Student: What surface of the target, bacterial 2-hydroxy-3-oxopropionate reductase, does this 80-residue minibinder cover?

Target: MSKVGLLGTGLMGVPMGEALLRAGHELRVYNRTRERARPLLEAGALWCDSPARVLTDSEVVVLMLSDRAAIEASLLSDASRAALAGRTVIQMGTIAPNESRDLRDAVVEAGGEYLEAPVLGSIPEARASTLLVMVGADSAEAFEQWREVFTAFGPNPVHVGGVGQAAALKLAFNQLIASLTTAFSLSLALIRREGVSVDLFMDMLRESALYAPTFDKKLERMLKADFSNPNFPVKHMLKDVNLVALAAREAGVDAGLLAPVRENLERVMAAGHGEEDYSALYLGLEQRKPDRT

Starting binder: MTEEELEALFREYLRLDRPERAEFLQRNFYKFFEYYKQNGGLVAILQGFRRFLRRNSDDDDDDEDNYQDFYYIMALMFYH

The predicted pose of the binder on its target:
């Protein structure tokens, strides 16, 4: 049992806070909008009036915030910086590798400790404590010290490397998802317009080296044009594509492959599909009027 | 897919060496996905495997290792 703080009680923050309570940790929370913390307060979490108070009253503080700017506002204000000495920060949101390293450097300068731990999985996995936790920590000792916090979220946390490397790994997976789904969507749209049986296409695909489980997971949504109840919204996929571009630029990797992927996501966003499952990107590849019939 | 068909997949999975397990789960993903849709998602599959291990294994340490391996592969396969 540890005294754990949580900054950010959004869609993922709430079920993750509940997971910390189920694991027997004492939980203190802050969120810019207090109402969004209400489920955790009702479950036994203690409210703090500021991020600095969470830092002061907790041994370790989990961040589940939307971006670097939100993290800096909560963690690196004058009051928060003064409260970081002797505290550990576990950054669990999705940011770029050097954004994470910059935050680590600032936390360490203020006398604290920093780990990153992006997750694979969504709200159902957070509720069930089955998230895959990927930890970037500058030492194995730091990872092992906080293992009981990580195991609240999933049974098998993995120390994948130093700070920035878990962030890079998360973005690499999300780049593959965006690009593979776009490539699959093009193939699916083409075979449908040519009148090839979708069942035949999928049967052959499943037997081939080209198959990815994502294709079957998203197929029904695409065929029915029903992208409700998102696993991961278009708007969040576009955010991650932009983070991949930033990370690639800083690492000297050419991300030119992402330009058409991003443009398609932007078209789908502009058409009003930003809150729908990212597989709605299919709609941007499906033209309504072919040049030849 | 019936629960008996799911347990047959679990039994075959356990007969395989570790390098072959990921390929097996990938080849049979669409069967697991059909069960997932009908039975409450990845959590239902994981709970089913845990129950299967308890009924069909005499060694709690082997059960935990097998569960952790299965969990890891399935979590990756069901990501997004």

Tutor: It spans loops around the target's L132 and P155, a largely charged helical stretch from P213 to E220, and a patch that includes L120, N174, I177 and F232. The structures and outcomes we discuss are all computed, with no binding measurements behind them.

Student: Each mutant is compared with the best binder so far, the parent sequence. Tell me if F to L at position 78 compromises binding.

Tutor: Yes, predicted binding is compromised. Either residue, in the binder's fourth helix, hydrogen-bonds to target K217 through its backbone. Binder Y71 does lose its bond to the backbone of target L132, so the cost may be indirect.

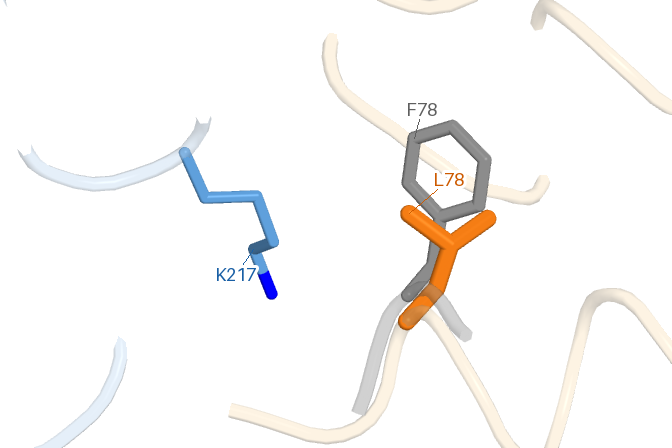
F (gray) to L (orange) at position 78, with target K217 in blue. In every panel, a dashed line is a polar contact in that particular model; the text follows the consensus of the predictions, so the two can differ.

Student: What happens to binding with F to W at position 33?

Tutor: It is predicted to stay put, so we keep F. Both rings, on the second helix, rest against target K217. Tryptophan adds a hydrogen bond to the backbone of target D216, without evident benefit.

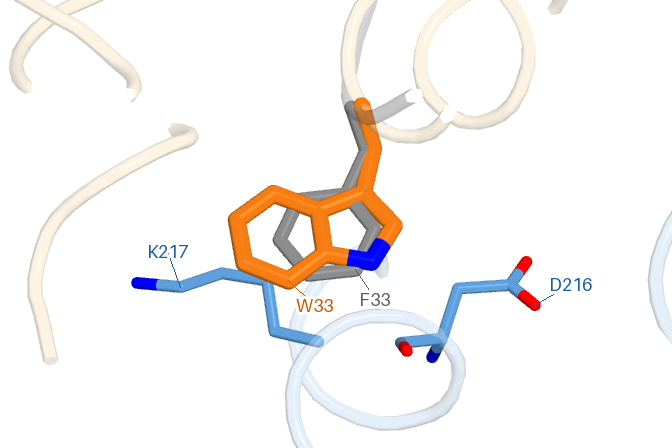
F to W at position 33, with target D216 and K217.

Student: True or false: Y to I at position 72 would cost some binding.

Tutor: False; modelled binding is retained, and Y stays. This fourth-helix tyrosine lies against target L132, while isoleucine only grazes target N156, so the ring's contact seems dispensable.

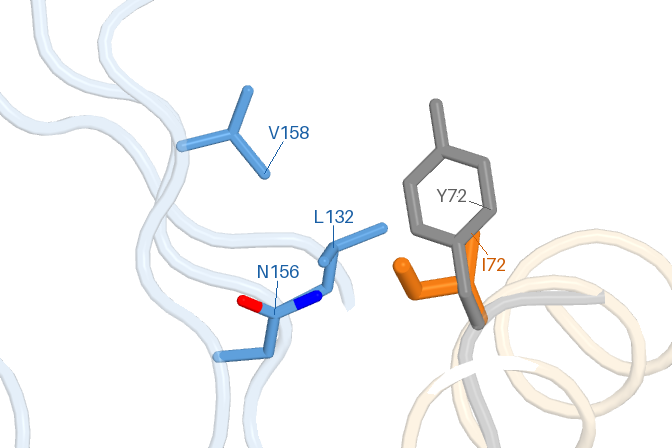
Y to I at position 72, with target L132, N156 and V158.

Student: Is the mutant with F to H at position 78 worse at binding than the parent sequence?

Tutor: Yes, it is predicted to be worse. Histidine keeps the backbone bond to target K217 and even adds a hydrogen bond to target E125. Since leucine also falls short, phenylalanine's large nonpolar ring may matter, though the contacts don't show how.

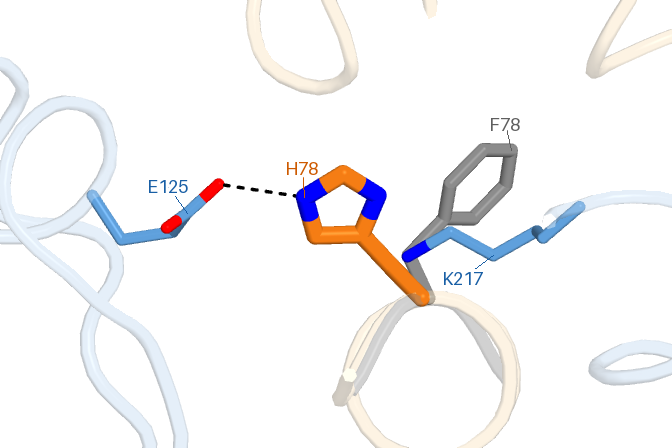
F to H at position 78, with target E125 and K217.

Student: After F to N at position 29, does the binder bind more or less avidly?

Tutor: Less avidly, the prediction suggests. From the second helix, phenylalanine covers target P213 and D216. The small, polar asparagine reaches only P213 and probably buries less surface.

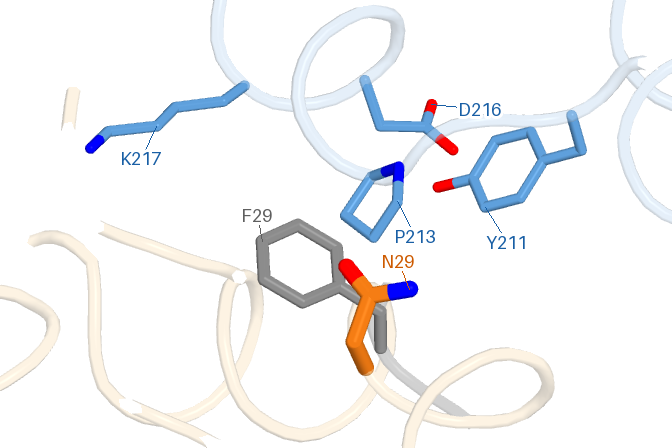
F to N at position 29, with target Y211, P213, D216 and K217.

Student: In the model, does F to H at position 29 tighten or loosen the complex?

Tutor: It loosens the modelled complex. Histidine still touches target P213 and hydrogen-bonds to Y211, but loses D216. A polar bond apparently cannot substitute for phenylalanine's broad hydrophobic face.

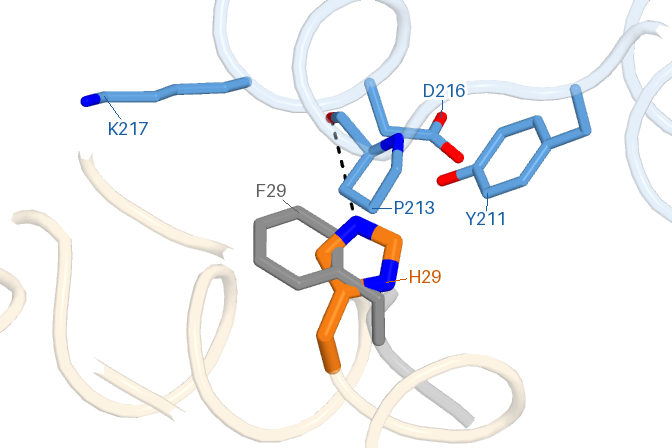
F to H at position 29, with target Y211, P213, D216 and K217.

Student: Tell me if H to V at position 80 compromises binding.

Tutor: No, predicted binding is intact, though without a gain we keep H. At the binder's C-terminus, valine still nestles against target I177, F232 and Y278. Its backbone bond to target K218 survives, and losing the one to K217 seems tolerable.

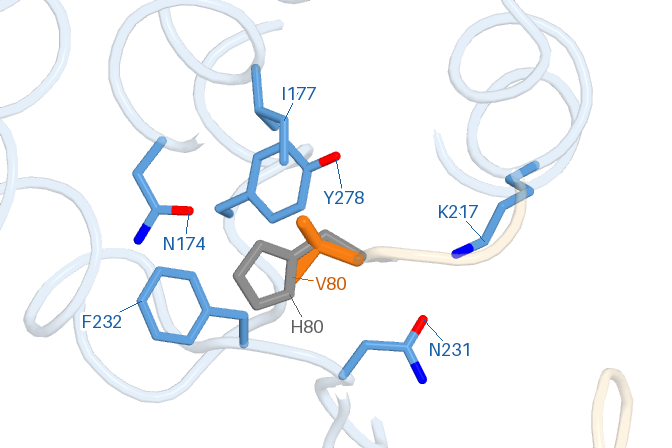
H to V at position 80, with target I177, K217, F232 and Y278.

Student: What happens to binding with Y to R at position 30?

Tutor: It is predicted to go up, and R30 joins the parent sequence. Both residues, on the second helix, contact target R206 and D216. Arginine's positive charge might suit the acidic D216, but no salt bridge appears, and nearby R206 should repel it. The contacts leave the gain unexplained.

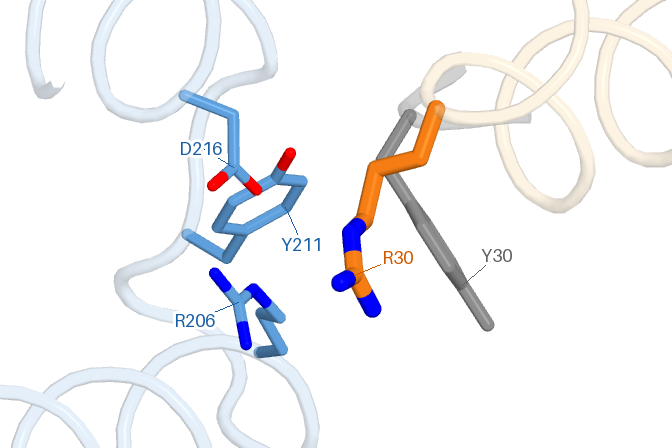
Y to R at position 30, with target R206, Y211 and D216.

Student: True or false: Y to A at position 79 would cost some binding.

Tutor: True, some computed binding is lost. In the binder's closing loop, tyrosine fits against target L120, N174 and I177 and hydrogen-bonds to N174. Alanine retains only L120, presumably leaving the site underfilled.

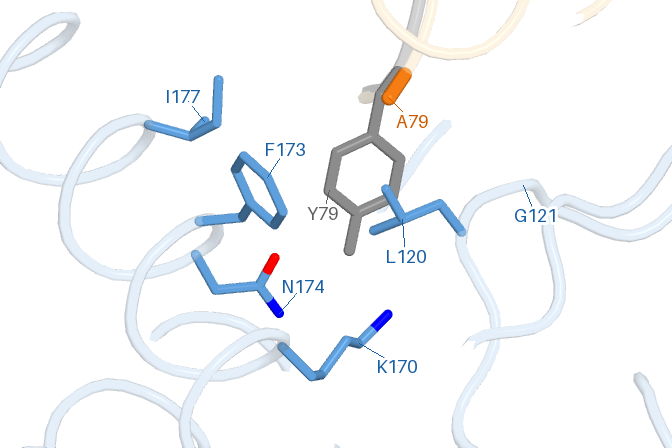
Y to A at position 79, with target L120, N174 and I177.

Student: Is the mutant with Y to E at position 79 worse at binding than the parent sequence?

Tutor: Yes, far worse in the prediction. Glutamate gains a salt bridge to target K170 and a hydrogen bond to the G121 backbone, but gives up N174 and I177, and contacts shift elsewhere. Taking a charge out of water into this partly hydrophobic site may cost more than the new bonds repay.

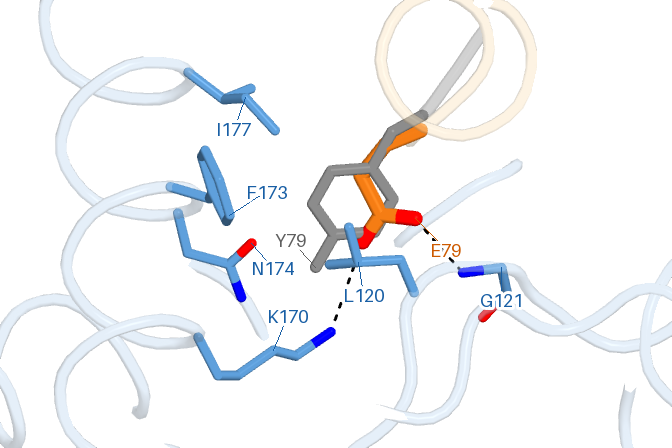
Y to E at position 79, with target G121, K170, N174 and I177.

Student: After V to A at position 43, does the binder bind more or less avidly?

Tutor: Apparently neither; modelled binding looks unchanged, so V stays. This third-helix valine meets target P124 and A128, whereas alanine just brushes A128. That patch probably contributes little.

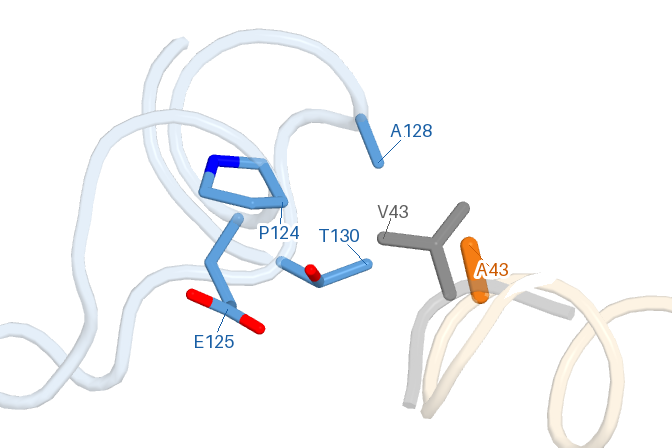
V to A at position 43, with target P124 and A128.

Student: In the model, does Y to H at position 71 tighten or loosen the complex?

Tutor: It tightens the modelled complex, so H71 is carried forward. From the fourth helix, tyrosine hydrogen-bonds to the target backbone at T130, L131 and L132. Histidine keeps only the T130 bond while still lying against T130, L132 and P155. Binder A75 now meets target L132, and binder L76 meets target F173, although binder M77 leaves target P213. Perhaps the smaller ring lets the helix settle better.

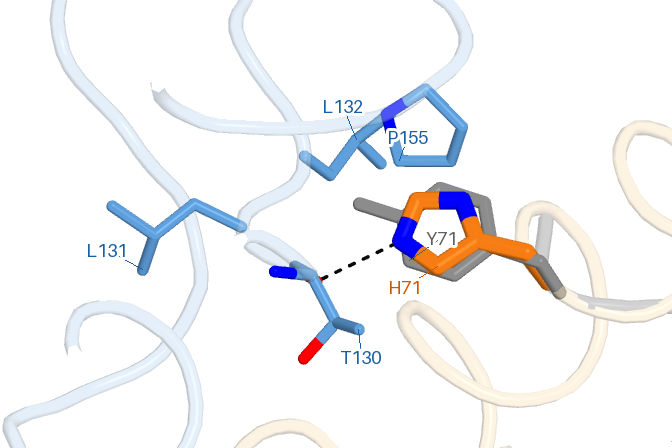
Y to H at position 71, with target T130, L131, L132 and P155.

Student: Tell me if H to Y at position 80 compromises binding.

Tutor: Yes, binding is expected to suffer. Tyrosine keeps the backbone bonds but loses touch with target Y278, and binder L76 parts from target F173. As valine is tolerated, tyrosine may simply be too bulky.

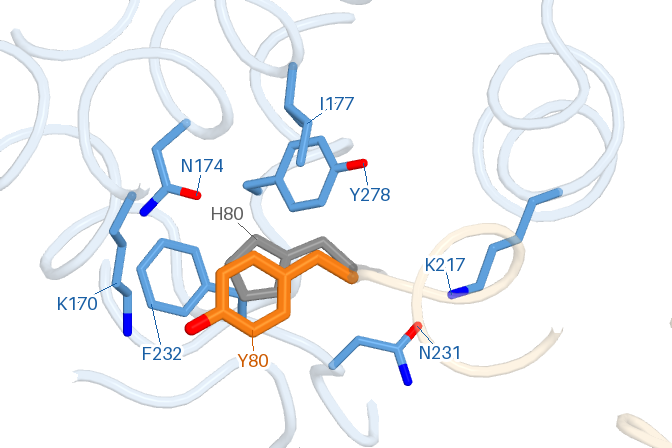
H to Y at position 80, with target I177, F232 and Y278.

Student: What happens to binding with F to L at position 33?

Tutor: It likely stays put, by the prediction, and F remains. Leucine touches target D216 as well as K217, and binder Y36 gains a hydrogen bond to K217. Various sizeable hydrophobic residues seem able to cover this lysine.

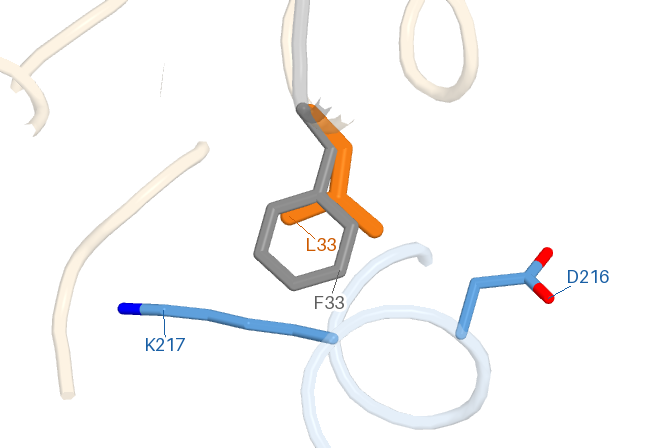
F to L at position 33, with target D216 and K217.

Student: True or false: with R30 and H71 in place, F to N at position 29 would cost some binding.

Tutor: True, predicted binding drops again. Asparagine hydrogen-bonds to target Y211 and keeps P213, but forfeits phenylalanine's contacts with D216 and K217. Coverage again seems to outweigh a polar bond.

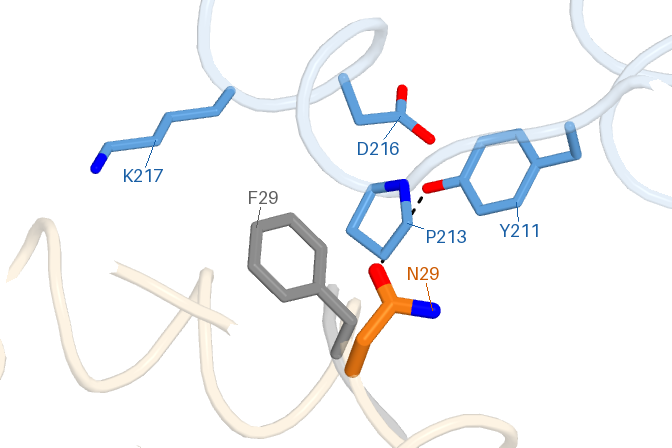
F to N at position 29, with target Y211, P213, D216 and K217.

Student: Is Y to A at position 79 worse for binding than the present parent sequence?

Tutor: Yes, it is computed to be worse here too. Alanine keeps target L120 but loses F173, N174 and I177. A new hydrogen bond from binder H80 to target N174 apparently cannot make up for the missing ring.

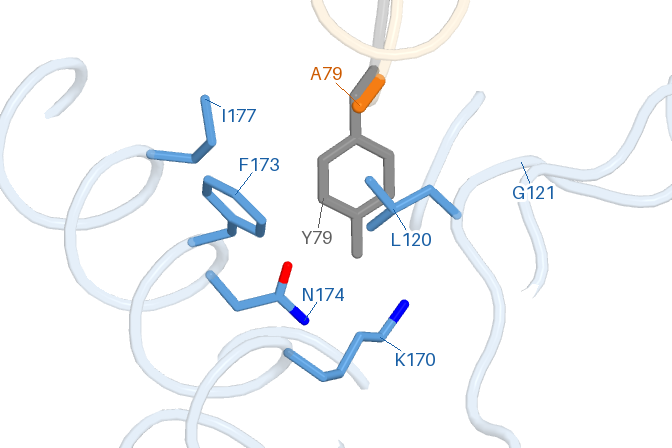
Y to A at position 79, with target L120, F173, N174 and I177.

Student: After Y to F at position 67, does the binder bind more or less avidly?

Tutor: Apparently neither; predicted binding is unchanged, and Y stays. Either ring, on the fourth helix, leans on target P155, so the hydroxyl seems unimportant.

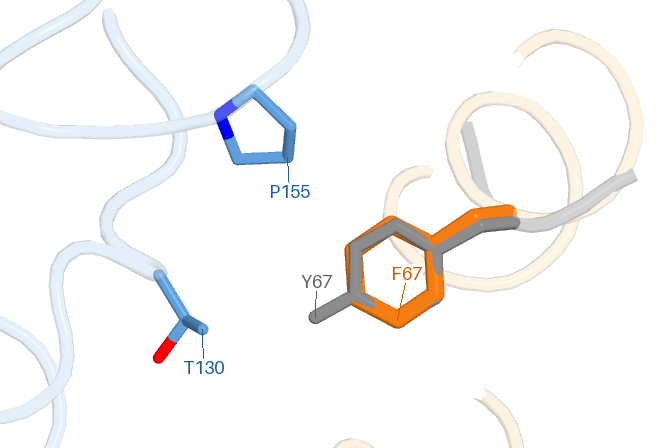
Y to F at position 67, with target T130 and P155.

Student: Which design comes out best overall?

Tutor: The one with Y to R at position 30 and Y to H at position 71. It is predicted to bind far better than the start, with a confidently modelled interface.

Its sequence: MTEEELEALFREYLRLDRPERAEFLQRNFRKFFEYYKQNGGLVAILQGFRRFLRRNSDDDDDDEDNYQDFHYIMALMFYH

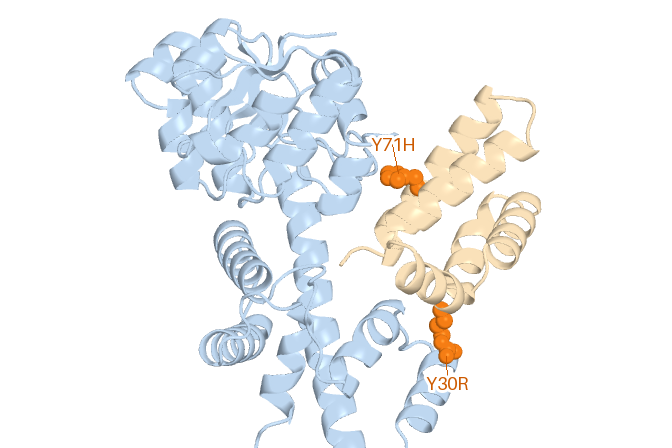
The whole final complex, with the target pale blue, the binder pale orange, and the replacements R30 and H71 as orange spheres.

Student: So what does this target want from a binder?

Tutor: The predictions favor large aromatic residues at the positions that seem to carry the interface: binder F29 over target P213 and D216, binder Y79 among target L120, F173, N174 and I177, and binder F78, whose role is less clear. They prefer arginine to tyrosine at 30, and histidine to tyrosine at 71, beside the target's T130 loop. Position 80 suits a moderate size, such as histidine or valine. Position 33 accepts several hydrophobic residues, and 43, 67 and 72 tolerate the replacements tried.

They disfavor polar residues at 29, leucine or histidine at 78, tyrosine at 80, and alanine or especially glutamate at 79. At 29, 78 and 79, they favor keeping the large ring over trading it for a new hydrogen bond or salt bridge.